Biochemist: The target is a carrier domain-containing protein from Streptomyces.

Target sequence: MDTPQAAHDRDIAWRIGRQVRSLLAVPDALTDDELAWADLFDHGLTSKEALVLVAWLKDEFGVNVQPRVVWGDPYVAALTELVASGGNGR

Starting nanobody, with each chain numbered sequentially: QVQLQESGGGLVQPGGSLRLSCAASGDVSSIRGVGWYRQSPGKQRELVATIIYFGLANHVYSVKGRFTISRENAKNAWYLQMNSLKPEDTGVYYCHARLRRRLQSWGQGTQVTVSS

Folding the sequences together gives this model.
Amino acid sequence: MDTPQAAHDRDIAWRIGRQVRSLLAVPDALTDDELAWADLFDHGLTSKEALVLVAWLKDEFGVNVQPRVVWGDPYVAALTELVASGGNGR
Amino acid sequence: QVQLQESGGGLVQPGGSLRLSCAASGDVSSIRGVGWYRQSPGKQRELVATIIYFGLANHVYSVKGRFTISRENAKNAWYLQMNSLKPEDTGVYYCHARLRRRLQSWGQGTQVTVSS
Repeated sequence: MDTPQAAHDRDIAWRIGRQVRSLLAVPDALTDDELAWADLFDHGLTSKEALVLVAWLKDEFGVNVQPRVVWGDPYVAALTELVASGGNGR
Repeated sequence: QVQLQESGGGLVQPGGSLRLSCAASGDVSSIRGVGWYRQSPGKQRELVATIIYFGLANHVYSVKGRFTISRENAKNAWYLQMNSLKPEDTGVYYCHARLRRRLQSWGQGTQVTVSS
């Protein structure tokens, strides 16, 4: 099931998901796996939270992501792909 | 710009099994994840299972242990293996792709009928 890359990406997704829970109103009953699929606008993502998330991604993973990218693709899975690629394109 | 085509639906008795297939074409590199949804008569379309590009799968509670979503490695195809089927599983099953930039694509649906 998991290649080393897939396990790495899953860990990234769970770490991002935990930060998302601290920023947004995510129901406790929504599991981390379910959150990875969720549209963050449904959980209250605004421009303010997107800026906070971008800053956190830089601090946590060393990845520079523009807020517009978060707004255009507001999913933990999408952010995971960006972090896993390091912004260098794979 | 992604096209999805479902197949594998049909009529089956309670307790039976079916495997649904979803084949993608077009800009398939933009696919971030695939989900199966179903719609029973008179009800809203509901999520059944999802799988993200790195293989993380999730199933709604009512189908856990009975349904399994999977991805065909090296191909742009996804499956929903449905075991221990019940009459309440009857409905039209749709393949859904979540793409970059909040874009989505839907298949046309395949009918699953579970009837004794």

Every structure and effect on binding discussed here is computed, not measured.

The first mutant changes the binder's arginine 32 to tyrosine in CDR1 and leucine 56 to tyrosine in CDR2. Is that harmful or helpful to the complex?

Structural biologist: The starting nanobody cannot be placed reliably, so its contacts are unknown. The pair is predicted to help greatly, and both mutations stay. Tyr32 rests on target Tyr75, Ala77 and Ala78, and Tyr56 on target Arg10, Asp32, Asp33 and Ala36. The rings may anchor two patches, though neither can take sole credit.

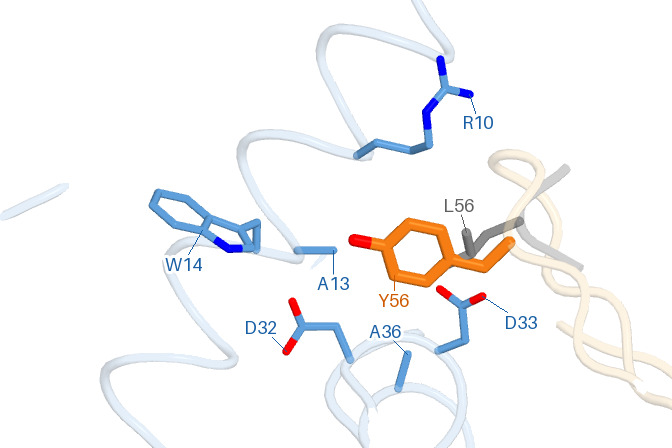
Leucine 56 to tyrosine, with the old side chain gray, the new one orange and target residues, including Arg10, Asp32, Asp33 and Ala36, blue. Each close-up shows one of several predicted models, with close polar atoms joined by dashes; the text goes by what most predictions agree on, which may be fewer bonds.

Biochemist: Binder Tyr53 in CDR2 hydrogen-bonds to target Asp9 and the Glu81 backbone. How does tyrosine 53 to leucine stack up against the best design so far?

Structural biologist: Roughly level in predicted binding, so tyrosine stays. Leucine lies against target Asp9, Thr80 and Glu81, suggesting that packing can stand in for those hydrogen bonds.

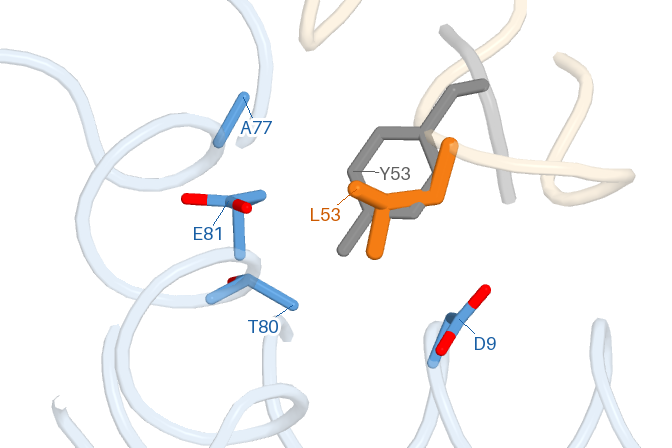
Tyrosine 53 to leucine, beside target Asp9, Thr80 and Glu81.

Biochemist: In CDR3, binder Arg102 forms a salt bridge with target Asp39 and touches Phe41, Gly72 and Pro74. Give me a call on arginine 102 to histidine: keep, cut or indifferent?

Structural biologist: Keep; predicted binding improves. Histidine touches target Val69 and Gly72 and hydrogen-bonds to Asp73. A shorter side chain may suit this loop better, even without the salt bridge.

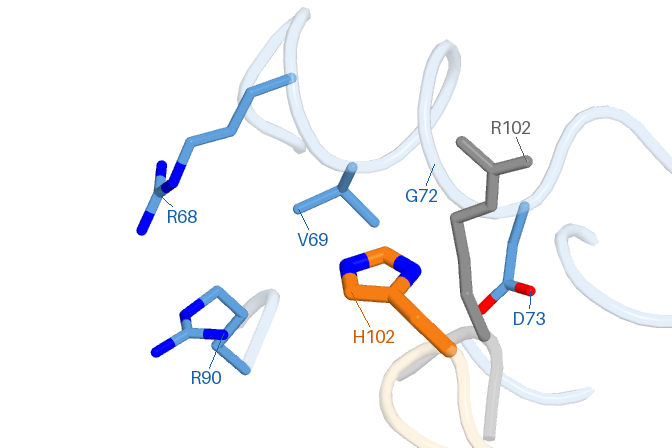
Arginine 102 to histidine near target Val69, Gly72 and Asp73, with the old binder laid onto the new pose.

Biochemist: Binder Asn58 in CDR2 touches target Asp33 and Glu34, while Arg98 in CDR3 meets target Trp37 and Tyr75. What do asparagine 58 to lysine and arginine 98 to phenylalanine together do to affinity?

Structural biologist: They sharply reduce predicted affinity and are dropped. No reliable complex emerges, so contacts cannot say which is responsible.

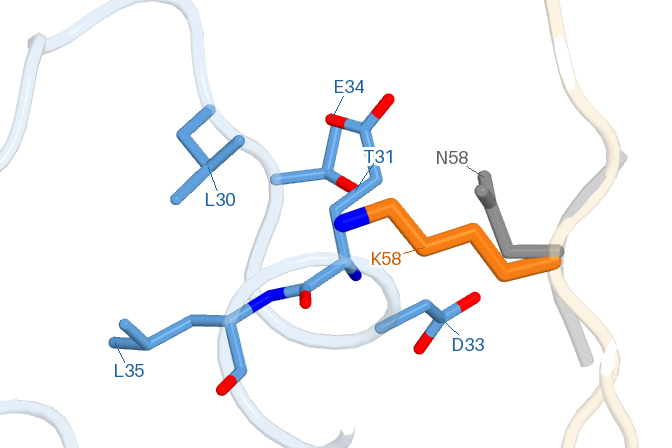
Asparagine 58 to lysine near target Asp33 and Glu34, with the mutant laid onto the earlier pose.

Biochemist: Binder Gly35 in CDR1 only grazes target Trp37. Is glycine 35 to serine an improvement or a regression?

Structural biologist: A large predicted regression, so glycine stays. The binder again has no dependable placement. Perhaps even a small side chain crowds target Trp37.

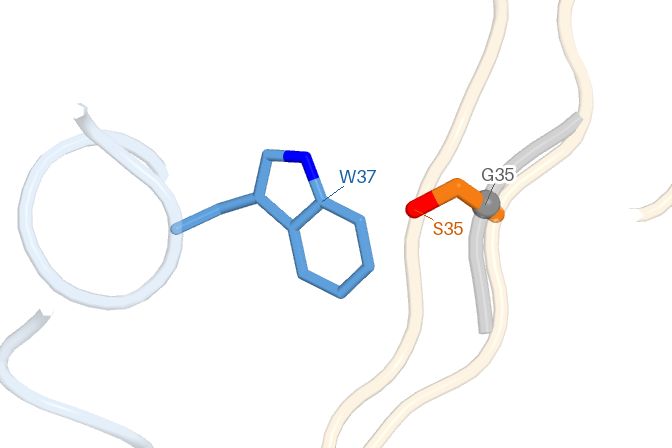
Glycine 35 to serine beside target Trp37, with the mutant laid onto the earlier pose.

Biochemist: Binder Tyr56 contacts target Arg10, Asp32, Asp33 and Ala36. Is tyrosine 56 to tryptophan harmful or helpful?

Structural biologist: Helpful in the prediction, and it carries forward. Tryptophan keeps those contacts and adds target Ala13 and Trp14, probably because its larger ring system spans more of this helical surface.

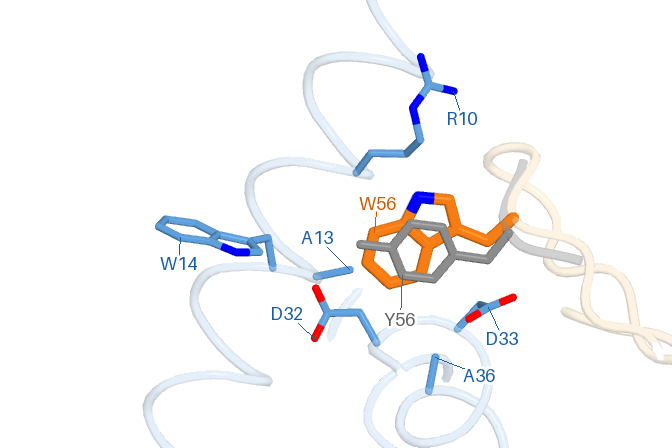
Tyrosine 56 to tryptophan, among target Arg10, Ala13, Trp14 and Asp33.

Biochemist: Binder Arg98 touches target Trp37 and Tyr75 and hydrogen-bonds to the Trp37 backbone. How does arginine 98 to leucine compare with the best design so far?

Structural biologist: Far behind on predicted binding. Leucine still touches both residues but cannot make the hydrogen bond, suggesting that nonpolar contact alone is insufficient here.

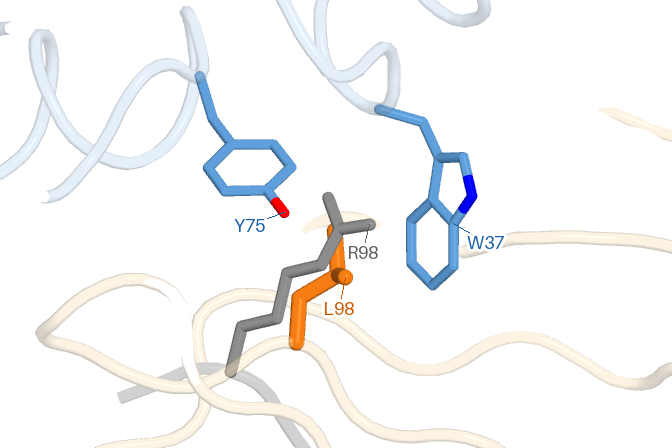
Arginine 98 to leucine, beside target Trp37 and Tyr75.

Biochemist: Binder Tyr32 now touches target Ala77, Ala78 and Glu81, and His102 hydrogen-bonds to target Gly72 and Asp73. What is your call on tyrosine 32 to tryptophan with histidine 102 to serine?

Structural biologist: Keep both; modelled binding improves. Trp32 covers target Trp37, Tyr75, Ala77 and Ala78. Ser102 still bonds to target Gly72 and Asp73, adding a backbone-to-backbone hydrogen bond with Gly72. Broader aromatic packing, a closer loop fit or both could explain the gain.

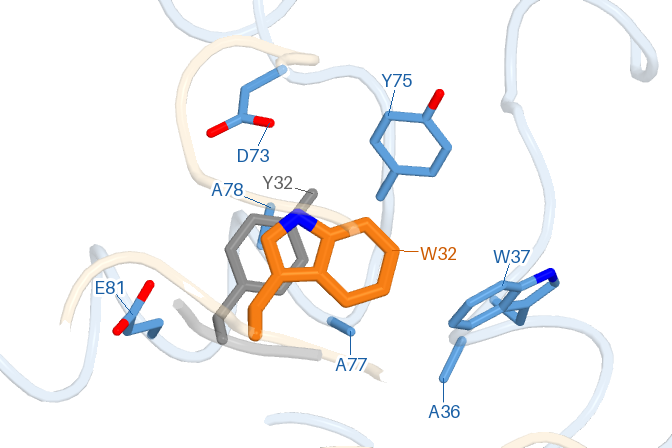
Tyrosine 32 to tryptophan, among target Trp37, Tyr75, Ala77 and Ala78.

Biochemist: Binder Arg98 still lies against target Trp37 and bonds to its backbone. What does arginine 98 to serine do to affinity?

Structural biologist: It greatly reduces computed affinity. Serine, probably too short to reach, makes no steady target contact. The binder shifts, and its Trp32 leaves target Trp37, Tyr75 and Ala77.

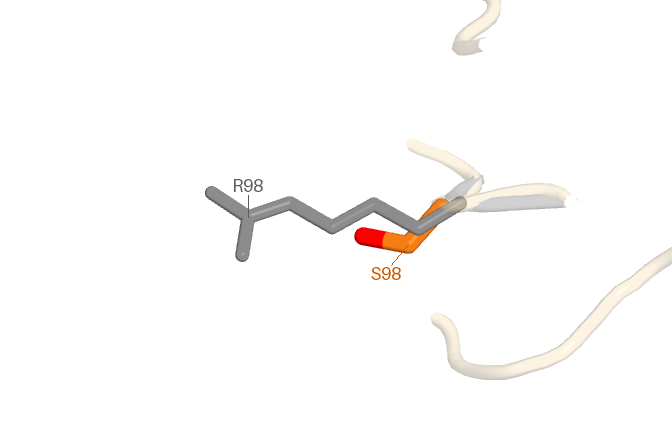
Arginine 98 to serine, with the old binder laid onto the new pose and no target residue near enough to draw.

Biochemist: Binder Tyr53 bonds to target Asp9 and Glu81, both acidic. Is tyrosine 53 to arginine an improvement or a regression?

Structural biologist: A large regression in predicted binding. Arginine forms a salt bridge with target Glu81 but loses Asp9, while binder Arg100 loses its own bridge to Glu81. The arginines may compete for one partner, at the cost of packing that tyrosine and leucine both supply.

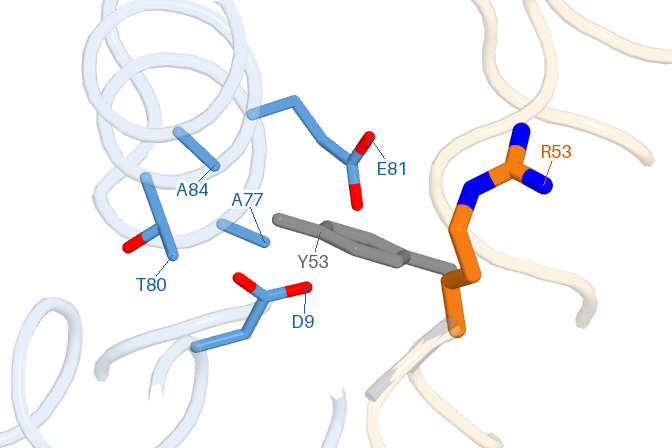
Tyrosine 53 to arginine, near target Asp9 and Glu81.

Biochemist: Back at binder Arg98 and its bond to target Trp37, how does arginine 98 to lysine stack up?

Structural biologist: Roughly level in the prediction, so arginine stays. Lysine preserves the bond to the target backbone and touches Trp37 and Tyr75. A long, positive hydrogen-bond donor seems to be what matters, and neither leucine nor serine fits that description.

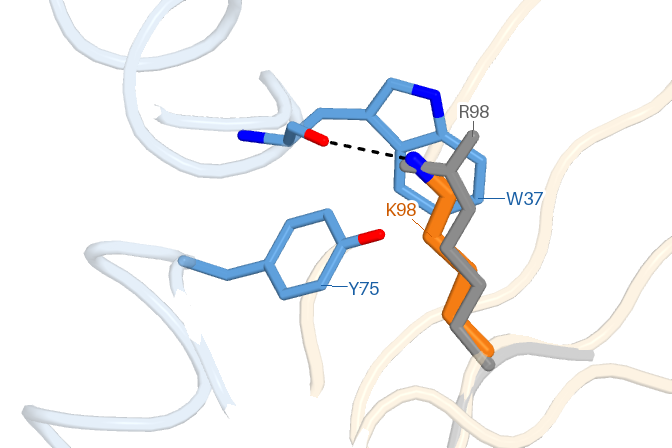
Arginine 98 to lysine, beside target Trp37 and Tyr75.

Biochemist: Binder Trp56 spans target Arg10, Ala13, Trp14, Asp32, Asp33 and Ala36. Tryptophan 56 to glutamine: keep, cut or indifferent?

Structural biologist: Cut; predicted binding worsens. Glutamine contacts only target Asp33, and its hydrogen bond there apparently cannot replace the ring's broad coverage.

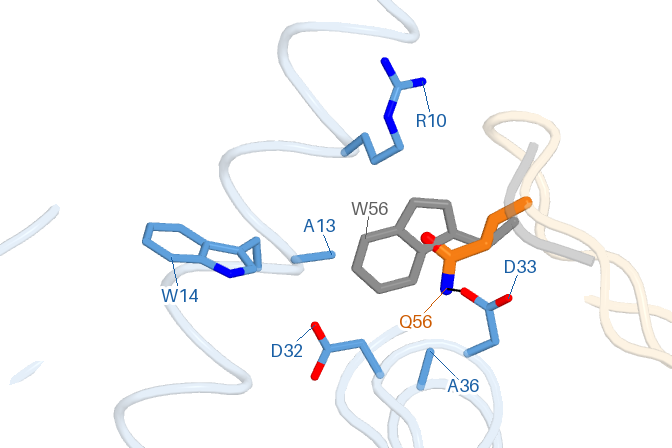
Tryptophan 56 to glutamine, among target Arg10, Trp14, Asp33 and Ala36.

Biochemist: Binder Arg101 in CDR3 uses its backbone to hydrogen-bond to target Asp73. What does arginine 101 to aspartate do to affinity?

Structural biologist: It leaves predicted affinity about the same, and arginine stays. The backbone bond survives. Aspartate gains a salt bridge with target Arg90 but sits near the negative Asp73, so the effects may cancel.

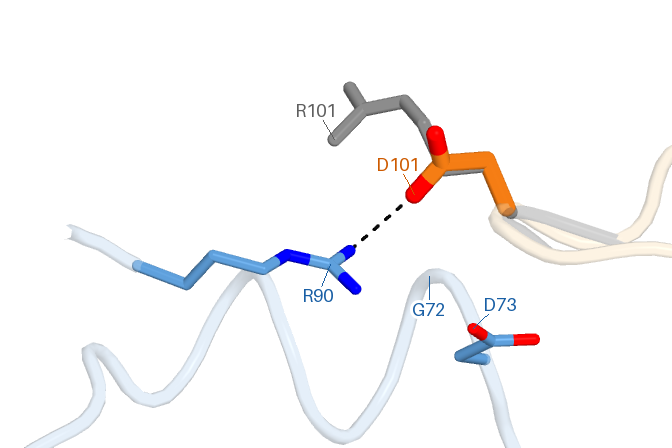
Arginine 101 to aspartate, near target Gly72, Asp73 and Arg90.

Biochemist: Binder Ser102 hydrogen-bonds to target Gly72 and Asp73. Is serine 102 to tryptophan an improvement or a regression?

Structural biologist: A large predicted regression. Tryptophan touches target Val69, Asp73 and Arg90, but the hydrogen bonds disappear and the binder shifts. Its rigid bulk probably prevents the close approach to the loop that serine, histidine and flexible arginine allow.

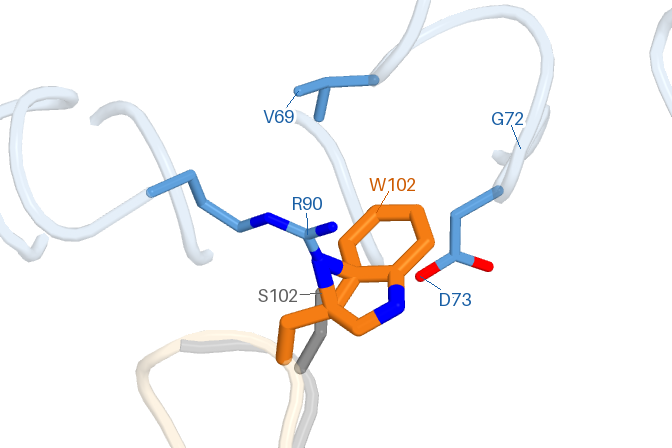
Serine 102 to tryptophan near target Val69, Gly72, Asp73 and Arg90, with the old binder laid onto the new pose.

Biochemist: Binder Trp32 sits against target Trp37, Tyr75, Ala77 and Ala78. Is tryptophan 32 to methionine harmful or helpful?

Structural biologist: Very harmful to modelled binding. Methionine leaves that patch and touches only target Glu81. A flexible chain seems a poor substitute for a flat ring against these aromatic residues and alanines.

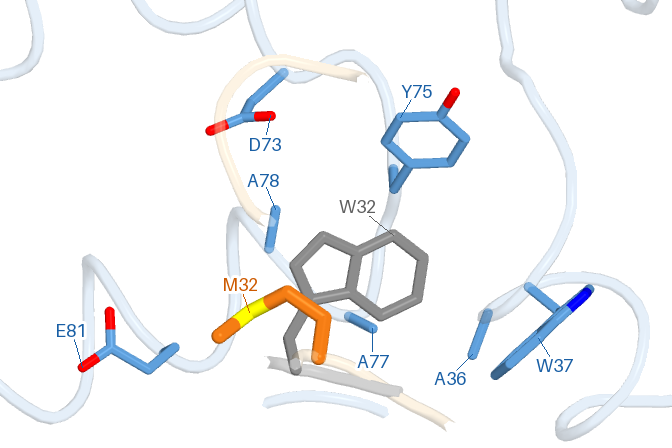
Tryptophan 32 to methionine, near target Trp37, Tyr75 and Glu81.

Biochemist: With binder Trp32 on that same patch, Arg100 in CDR3 pairs with target Glu81 and lies near the positive Arg90. How does tryptophan 32 to phenylalanine with arginine 100 to serine compare with the best design so far?

Structural biologist: Behind it in predicted binding. Phenylalanine keeps target Tyr75, Ala77 and Ala78 but misses Trp37. Serine gives up the salt bridge and only brushes target Asp73 and Arg90. Either loss could account for the decline.

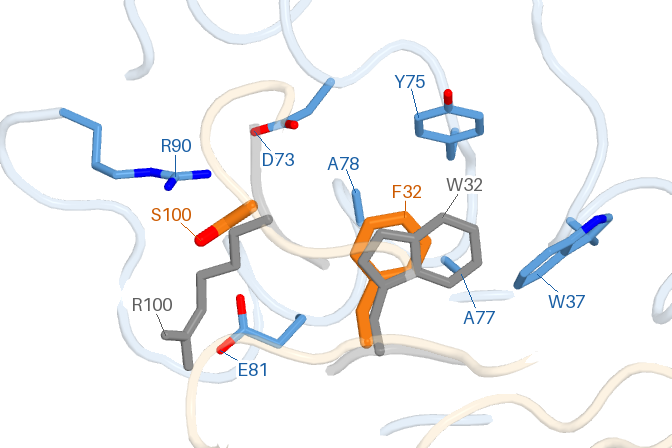
Tryptophan 32 to phenylalanine and arginine 100 to serine, near target Trp37, Tyr75, Glu81 and Arg90.

Biochemist: Which design comes out best overall?

Structural biologist: The one carrying arginine 32 to tryptophan, leucine 56 to tryptophan and arginine 102 to serine. It has a confidently modelled interface and is predicted to bind far better than the start.

Its sequence: QVQLQESGGGLVQPGGSLRLSCAASGDVSSIWGVGWYRQSPGKQRELVATIIYFGWANHVYSVKGRFTISRENAKNAWYLQMNSLKPEDTGVYYCHARLRRSLQSWGQGTQVTVSS

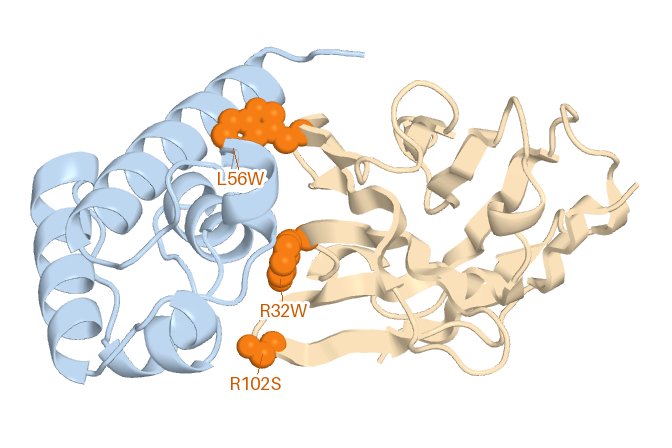
The whole final complex, with the target pale blue, the binder pale orange and side chains that differ from the start as orange spheres.

Biochemist: What does this target want from a binder?

Structural biologist: The predictions favor large aromatics at binder positions 32 and 56, with one tryptophan against target Trp37, Tyr75, Ala77 and Ala78, and another between the helices bearing Arg10 and Asp33. They favor arginine or lysine at binder position 98 to reach the target's Trp37 backbone, and tyrosine or leucine at 53 for packing. At 102 they favor serine or histidine, which hydrogen-bond to the target's Gly72 and Asp73 loop. Position 101 tolerates a charge reversal.

They disfavor methionine at binder position 32, serine in place of Gly35, arginine at 53, glutamine at 56, leucine or serine at 98, and tryptophan at 102. In these models, a new salt bridge or hydrogen bond does not make up for losing broad packing.